# Editing a minibinder against a GyrI-like protein

The target was a GyrI-like domain-containing protein from Actinomycetes, possibly one domain of a longer chain.

Target sequence: MTSIRIIEGTEQPTAGIRERVRMDDLASFFSRAFHDTLEALQEQGVSASGAPFGKYYGTPTETVDVEAGYPIVTHFVPTRNVISGMLPAGRRLEATHVGPYKTIGSTYADAARLMSEANLAPAGLMWESYLSDPTTDPDPQHLLTRICWPVTKTATTSKHEDRR

Starting binder, a 72-residue minibinder: MSVSFSTNFNFPSEDFTEVFVSLNFEDDDDDDDGDTAKATLTFVYFDKDGKPTVRQQTFRLPRDLLRNIFRR

Modelled complex:
Amino acid sequence: MTSIRIIEGTEQPTAGIRERVRMDDLASFFSRAFHDTLEALQEQGVSASGAPFGKYYGTPTETVDVEAGYPIVTHFVPTRNVISGMLPAGRRLEATHVGPYKTIGSTYADAARLMSEANLAPAGLMWESYLSDPTTDPDPQHLLTRICWPVTKTATTSKHEDRR
Amino acid sequence: MSVSFSTNFNFPSEDFTEVFVSLNFEDDDDDDDGDTAKATLTFVYFDKDGKPTVRQQTFRLPRDLLRNIFRR
């Protein structure tokens, strides 16, 4: 069952790679980014503490500003192109998509509707966490994808006296 | 002149208010030799009325890279 909630999230430190990537190169980027990040973590004896993530900044065009990597709980020293980052704390909309990706667009539509009804807008970034491992359970009905959008209140539309 | 690019995505115009991208991974059996798995790219556009348009494209990737993504 897909669920969508507005929560106060906690900060999650990460290690990953961030690049501006063409849409056609996105899958290749994710594969390289996850591999190189795990290699860097292993060199420092740092363990991934959870699911791999993909994090998107700004509005997609022919390219996307994307970061891919792993959550961590211990200090990581940036090395080569692998950077330290975070999944930010604060108010966010969090959706857990269950099942095949043919229907993930409906999850996004429901999230957008909930944001609008709550007078919230995306804060300029979002991320996905791939909670299920399709190589150990290939049943598409068991796929789990967590999607997180930090949010801000939408700009007020009311016009009162201009006060300074 | 009409030009159609291979991406199957028409990137959003100023007519859309929200755009999201999602990339997701499956390990399916559609590959006869078992070397590859599937990634699905989903692009969601919202117009000013909040009506969504969804476009999806799939890619093949080496299965070993998929295994590496989920190995800690």
């Amino acid at each position: 069952m897909t669920s969508i909630r507005i929560i106060e999230g906690t900060e999650q430190p990460t290690a990953g790679i961030r690049e501006r990537v063409r849409m056609d190169d996105l899958a290749s980027f994710f594969s390289r980014a996850f591999h190189d990040t795990l290699e860097a973590l292993q060199e420092q004896g740092v363990s991934a503490s959870g699911a791999p993530f993909g994090k998107y900044y700004g509005t997609p065009t022919e390219t996307v500003d994307v970061e891919a990597g792993y959550p961590i709980v211990t200090h990581f020293v940036p090395t080569r192109n692998v950077i330290s980052g975070m999944l930010p704390a604060g108010r966010r909309l969090e959706a857990t998509h269950v099942g095949p990706y043919k229907t993930i667009g409906s999850t996004y539509a429901d999230a957008a509707r909930l944001m609008s009804e709550a007078n919230l807008a995306p804060a300029g970034l979002m991320w996905e966490s791939y909670l299920s491992d399709p190589t150990t359970d290939p049943d598409p009905q068991h796929l789990l994808t967590r999607i997180c959008w930090p949010v801000t209140k939408t700009a007020t539309t009311s016009k009162h006296e201009d006060r300074r | 002149m009409s030009v159609s690019f291979s991406t199957n995505f028409n990137f959003p115009s100023e007519d859309f208010t929200e755009v999201f991208v999602s990339l997701n991974f499956e390990d399916d059996d559609d590959d006869d030799d078992g070397d590859t798995a599937k990634a699905t790219l989903t692009f969601v556009y919202f117009d000013k009325d909040g009506k969504p348009t969804v476009r999806q494209q799939t890619f093949r990737l080496p299965r070993d890279l998929l295994r590496n993504i989920f190995r800690r």

The target's site included helical stretches around Phe30 and Tyr108, strands carrying Tyr56, Glu128, Tyr130 and Trp149, and loops containing Pro60 and Pro134. The binder met this largely aromatic, nonpolar surface with three strands and a helix, and served as the current lead until a variant surpassed it. All structures and binding outcomes here were computed by a model, and none was measured.

## Trial 1: L23N

Binder Leu23, in the first strand, lay against target Leu26 and Phe30, with its backbone hydrogen-bonded to target Tyr130. With asparagine there, predicted affinity fell. The variant could not be placed reliably on the target, perhaps because a polar amide suited those nonpolar neighbors poorly.

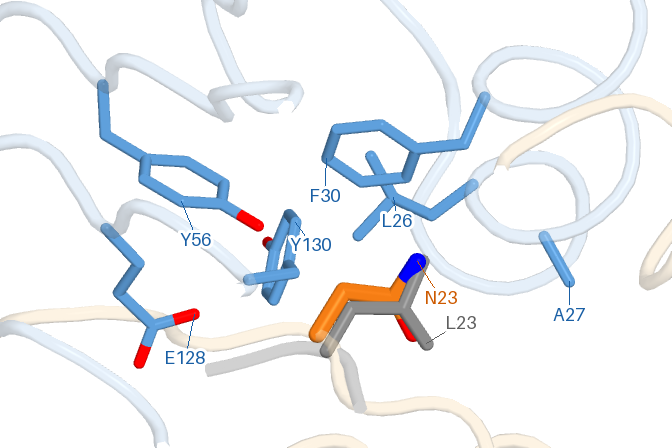
L23N near target Leu26, Phe30 and Tyr130, with the old side chain gray, the new one orange and target residues blue. The close-ups each come from a single predicted structure, whose polar contacts are dashed; the discussion ignores those that don't recur across predictions.

## Trial 2: L23K

The same leucine, beside target Leu26 and Phe30, became lysine. This variant underperformed the current lead in silico, and its position on the target was uncertain. Burying a charge strips away its water, a cost that may have applied here.

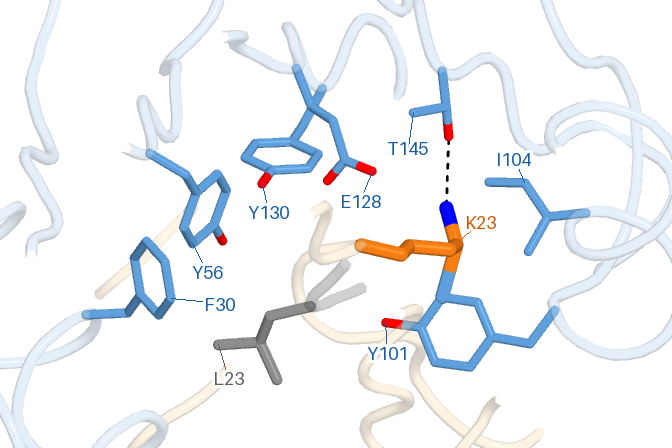
L23K with target Phe30, Tyr56, Glu128 and Tyr130.

## Trial 3: N68Q

Asn68, in the binder's helix, only grazed target His35, Leu38 and Tyr70. Lengthening it to glutamine left predicted affinity about the same, and the edit was not kept. Gln68 hydrogen-bonded to target Ser31, while binder Phe11 lost touch with target Met23. A hydrogen bond that merely replaces one to water often adds little.

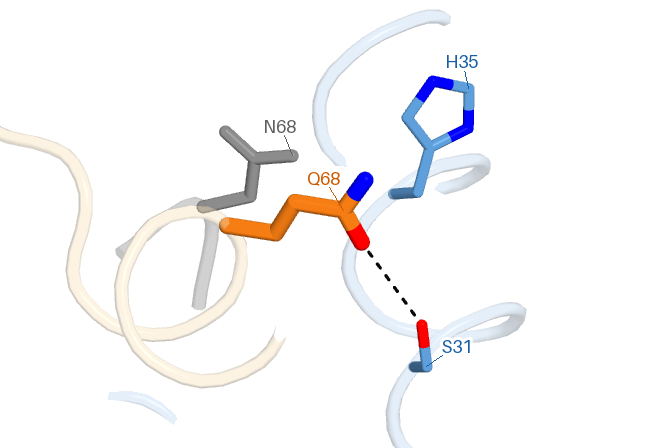
N68Q beside target Ser31 and His35.

## Trial 4: F20S

Binder Phe20, in the first strand, rested among target Tyr108, Pro122 and Trp149. Predicted affinity decreased when it became serine. No dependable binding arrangement emerged, and a small hydroxyl side chain probably could not replace the broad nonpolar face of the ring.

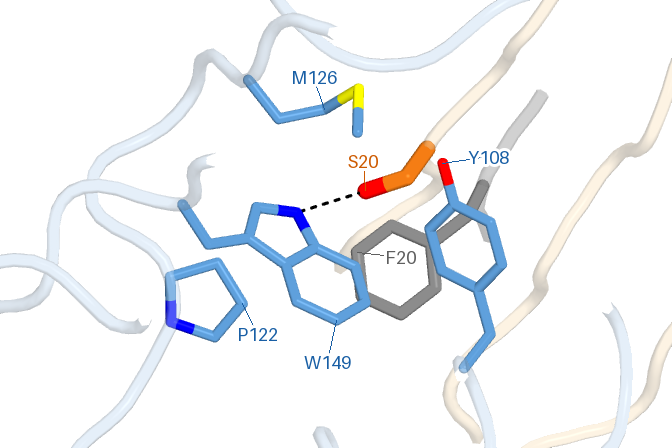
F20S with target Tyr108, Pro122, Met126 and Trp149.

## Trial 5: F46Y

Phe46, in the binder's second strand, covered target Ala109 and Ala112. Tyrosine, which adds only a hydroxyl, underperformed in silico. The new ring kept Ala112 but lost Ala109, suggesting that this nonpolar stretch of helix did not readily accommodate the extra polar group.

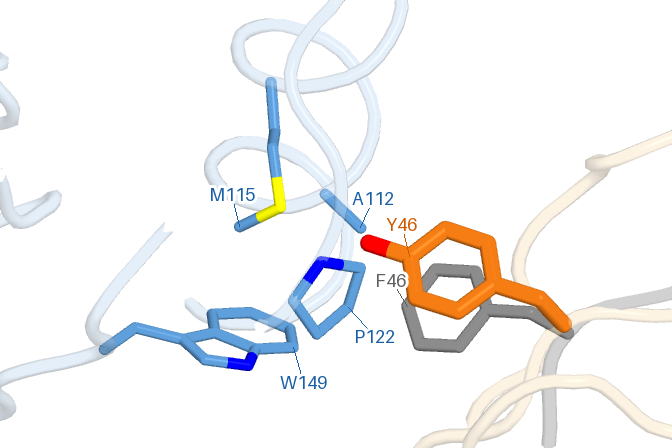
F46Y near target Ala112, Met115 and Trp149, with the old binder laid onto the new pose.

## Trial 6: V44A

Binder Val44, also in the second strand, leaned on target Tyr108. Trimming it to alanine made predicted affinity fall and left the binding geometry unresolved. Valine both supplies nonpolar surface and favors strand structure, so either loss could have mattered.

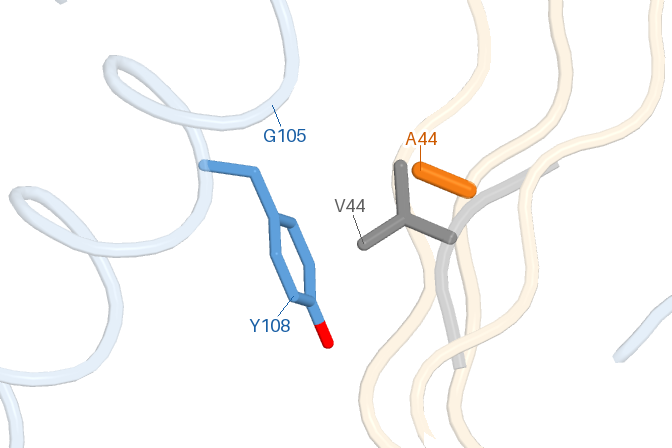
V44A beside target Gly105 and Tyr108.

## Trial 7: V19E

Val19, in the binder's first strand, touched Thr59 and Pro60 in a target loop. With glutamate in its place, predicted affinity decreased. The model found no trustworthy placement, possibly because a longer, charged side chain fitted badly against the proline ring.

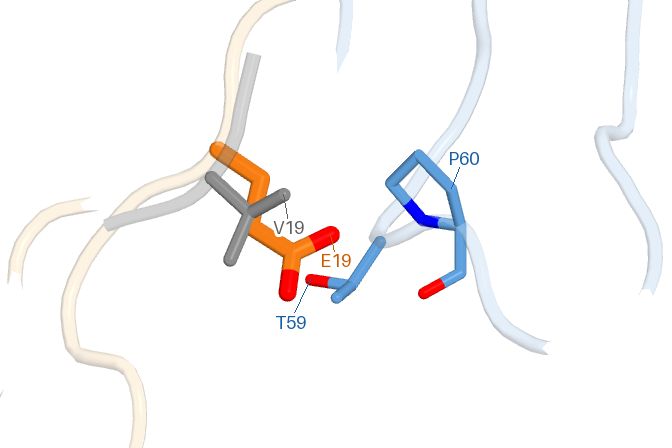
V19E beside target Thr59 and Pro60.

## Trial 8: F70H

Phe70, in the binder's helix, nestled among target Pro52, Tyr130, Ser132, Asp133 and Pro134. Changing it to histidine made predicted affinity fall sharply, and the complex could not be modelled with confidence. Histidine is aromatic but smaller and more polar, so a ring alone was apparently not enough.

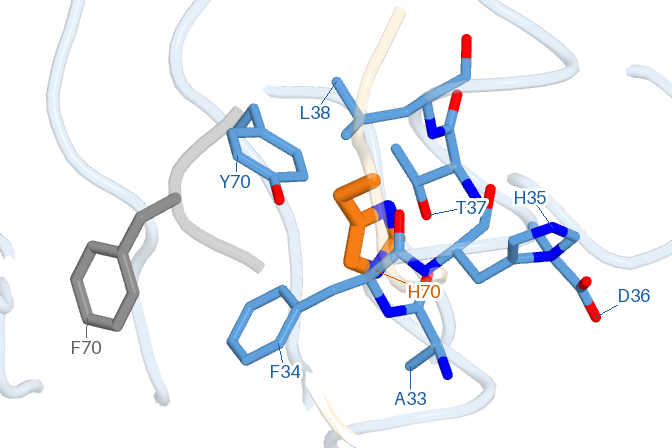
F70H, with the variant laid onto the earlier design's pose and target Phe34, Leu38 and Tyr70 among the residues drawn.

## Trial 9: L61I

Leu61, in the binder's third strand, had no consistent contact with the target. Replacing it with isoleucine raised predicted affinity, and this variant became the current lead.

Ile61 itself only brushed target Ala27. Binder Phe20 gained target Gly124, and binder Ser22 traded packing against target Tyr108 for Tyr56 and Glu128. Binder Leu66 and Ile69 lost target Pro134 and Pro52, respectively. These changes offered no clear explanation, though isoleucine's preference for strands may have helped indirectly.

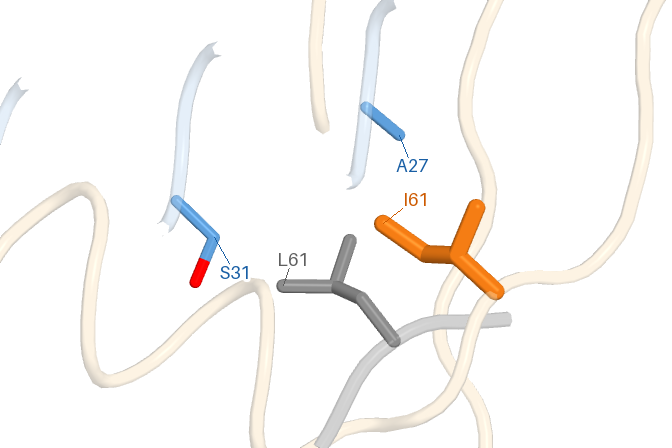
L61I near target Ala27 and Ser31.

## Trial 10: L23K

In the lead carrying L61I, binder Leu23 touched target Leu26 and Ala27 and made backbone hydrogen bonds to target Tyr56 and Tyr130. Lysine, tried in this new setting, underperformed in silico by a wide margin.

Lys23 retained only Leu26 and the Tyr56 bond. Binder Phe46 gained target Met115, but binder Phe25, Glu26 and Asp27 lost target Tyr130, Leu143 and Pro134, respectively. A charge in nonpolar surroundings again seemed the likely problem.

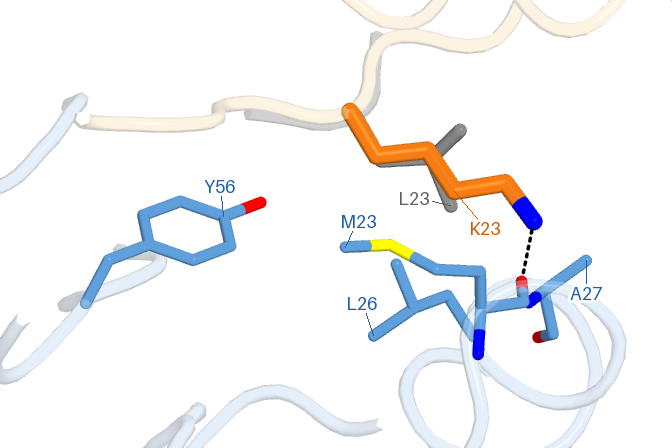
L23K with target Met23, Leu26, Ala27 and Tyr56.

## Trial 11: D27V

Asp27, in a binder loop, sat against target Pro134. Predicted affinity was essentially unchanged with valine, so the current lead stood. Val27 reached target Pro138 as well as Pro134, but this added contact and the removal of a charge brought no evident benefit.

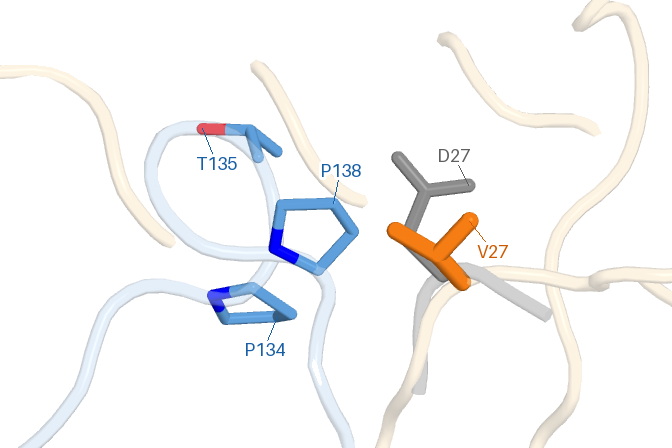
D27V beside target Pro134, Thr135 and Pro138.

## Trial 12: V19A

Binder Val19, next to target Thr59 and Pro60, was shortened to alanine. Predicted affinity increased, and the current lead now carried both L61I and V19A.

Ala19 touched only Pro60. Binder Phe20 and Ser22 regained target Tyr108, giving up the contacts acquired in trial 9, and binder Phe43 met target Pro60. Together with the glutamate result, this suggested that a small, uncharged side chain let the strand settle more comfortably beside the target loop.

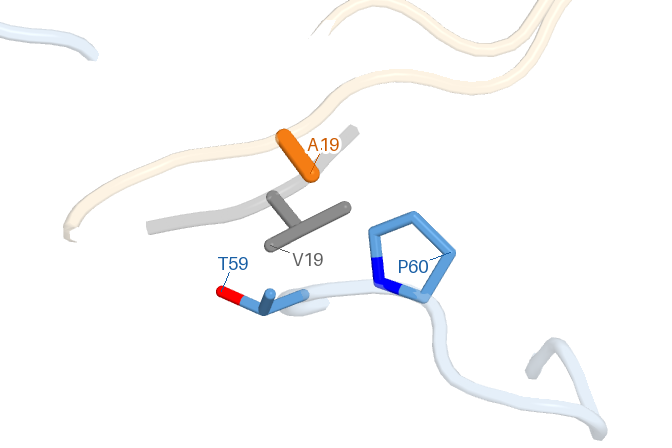
V19A beside target Thr59 and Pro60.

## Trial 13: V3I

Val3, in the loop at the binder's N-terminus, made only glancing contact with target Asp24. Isoleucine performed about equally in silico and was not adopted. It skimmed Asp24 just as lightly, so its extra carbon probably had little to rest against.

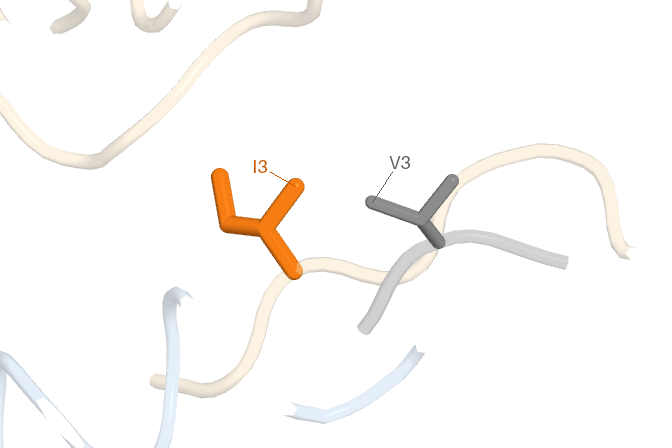
V3I, with the old binder laid onto the new pose and no target residue close enough to draw.

## Trial 14: M1N

Binder Met1 lay just within reach of target Ser28. With asparagine, predicted affinity held roughly steady, and the current lead stayed. Asn1 had no lasting target contact, although binder Thr7 gained a hydrogen bond to target Asp24. This tip of the chain appeared to contribute little.

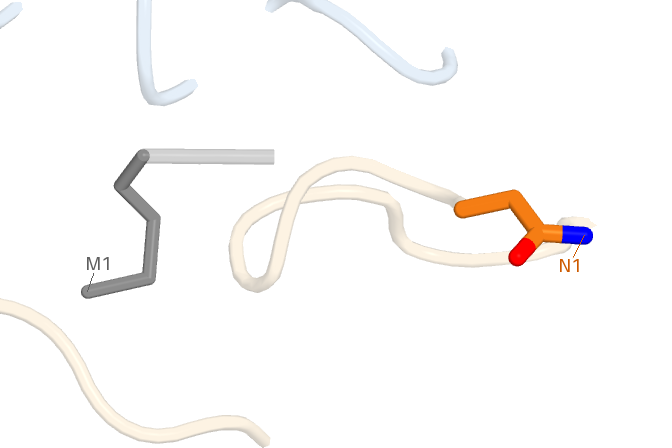
M1N, with the old binder laid onto the new pose and no target residue near enough to appear.

## Trial 15: E26M

Glu26, in the binder's first strand, lay along target Tyr101 and Leu143. Methionine there caused a large decrease in predicted affinity.

Met26 kept both neighbors, so its own contacts did not explain the result. Farther along the strand, binder Ala19 exchanged target Pro60 for a backbone bond to Thr59, and binder Phe20 and Ser22 lost target Tyr108. Similar changes need not have the same effect in every design, and the cause remained unclear.

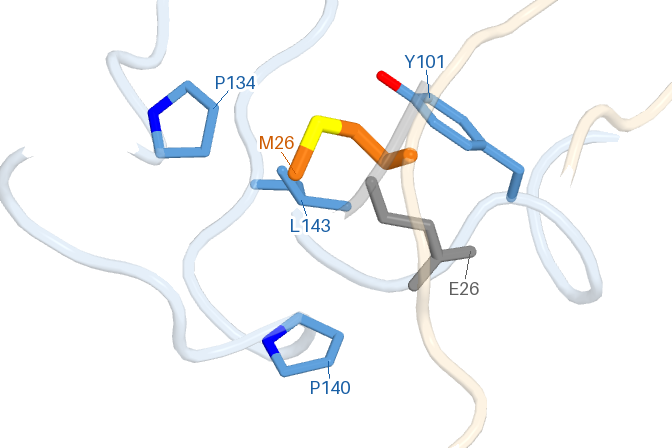
E26M with target Tyr101, Pro134, Pro140 and Leu143.

## Trial 16: S22R

Binder Ser22, midway along the first strand, touched target Tyr108 and hydrogen-bonded to target Glu128. When it became arginine, predicted affinity fell steeply.

Arg22 formed a salt bridge with Glu128, hydrogen-bonded to target Thr145 and reached target Ile104. However, binder Val21 lost target Met23, and binder Leu23 lost target Leu26 and Ala27. Accommodating the bulky side chain probably cost more in neighboring packing than the new interactions repaid.

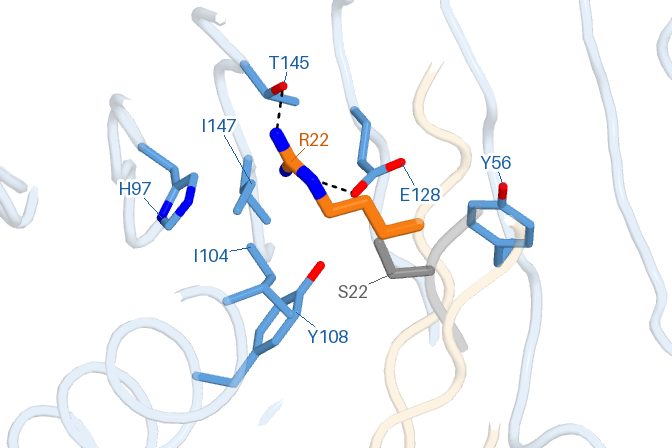
S22R among target Ile104, Tyr108, Glu128 and Thr145.

## Trial 17: D27E

Binder Asp27, against target Pro134, was lengthened to glutamate. Predicted affinity hardly moved, and the edit was dropped. Like valine, Glu27 also reached target Pro138. Binder Phe25 gained a backbone bond to target Tyr101, while binder Glu26 lost target Leu143. With acidic and nonpolar residues faring alike, this loop position seemed tolerant.

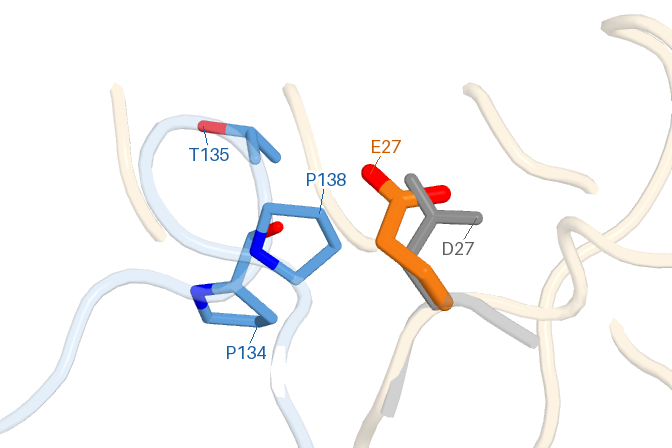
D27E beside target Pro134, Thr135 and Pro138.

## Trial 18: I69E

Ile69, in the binder's helix, pressed against target Phe34 and Pro52, with a backbone hydrogen bond to target Tyr70. The glutamate variant underperformed heavily in silico.

Glu69 kept no stable target contact, and the binder shifted. Binder Phe25 gained target Phe34, but binder Phe20 lost target Pro122 and Trp149, and binder Val21 lost target Met23. Putting a charge in place of a nonpolar anchor plausibly unsettled distant parts of the interface too.

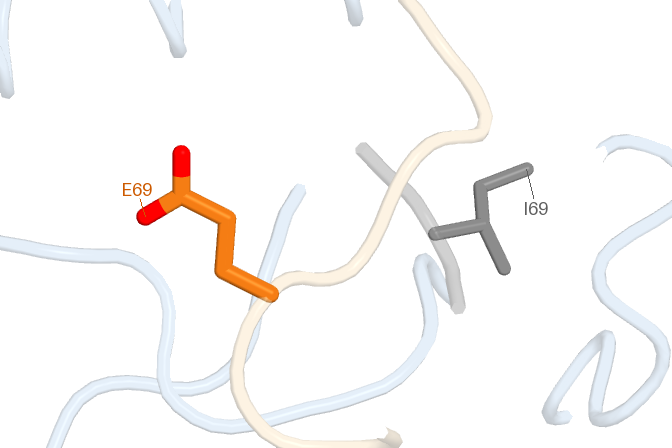
I69E, with the old binder laid onto the new pose and no target residue within drawing range.

## Trial 19: L23A

Binder Leu23 now contacted target Leu26, Ala27 and Phe30, with a backbone hydrogen bond to target Tyr130. With alanine, predicted affinity rose, and the variant became the current lead.

The binder shifted, and Ala23 touched Leu26 while its backbone bonded to target Tyr56. Binder Glu18 gained target Pro122 and a hydrogen bond to the backbone of Gly124. Binder Ala19 exchanged target Pro60 for a backbone bond to Thr59, and binder Phe20 and Ser22 stopped packing against target Tyr108. Those last changes also accompanied E26M, so they alone could not explain the gain. Unlike asparagine or lysine, alanine may have made room for a better fit without burying a polar group.

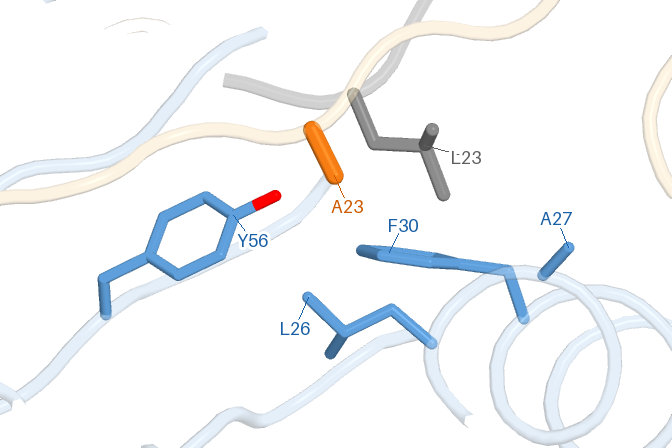
L23A with target Leu26, Ala27, Phe30 and Tyr56.

## The final design

The best design combined L61I, V19A and L23A, and it far outperformed the starting binder in silico, with a confidently predicted interface.

Final sequence: MSVSFSTNFNFPSEDFTEAFVSANFEDDDDDDDGDTAKATLTFVYFDKDGKPTVRQQTFRIPRDLLRNIFRR

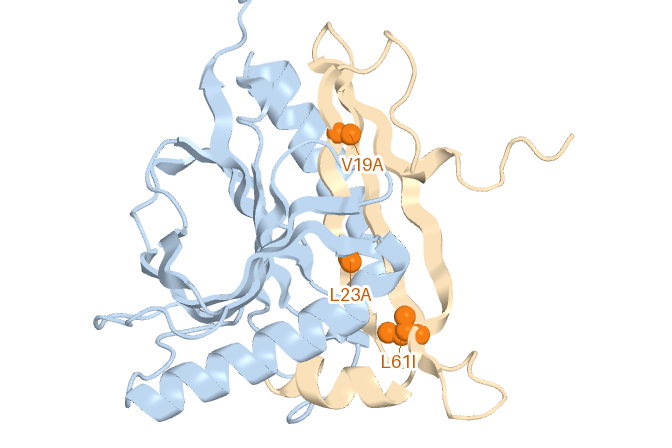
The whole final complex, with the target pale blue, the binder pale orange and side chains that differ from the start as orange spheres.

## What this target wants from a binder

The predictions favored an interface carried by the binder's first strand, with large nonpolar groups beside small ones. In the final model, binder Phe20 lay against target Pro122, Met126 and Trp149. Binder Ala19 and Ala23 made backbone hydrogen bonds to target Thr59 and Tyr56, and compact binder Ser22 hydrogen-bonded to target Tyr108 and Glu128.

They also favored nonpolar support around that strand: binder Val44 on target Tyr108 and Trp149, Phe46 on target Ala112 and Met115, Ile69 on target Ala27 and Phe30, and Phe70 on target Pro134. Isoleucine was preferred to leucine at binder position 61, and glutamate to methionine at 26, both for uncertain reasons. Binder positions 1, 3, 27 and 68 were indifferent to the edits tried.

The predictions argued against charges at binder positions 19, 23 and 69, more polar replacements at 20, 23, 46 and 70, and trimming position 44. They also disfavored arginine at 22, even with a salt bridge available. Overall, they favored small side chains at 19, 22 and 23, with the surrounding nonpolar anchors kept intact.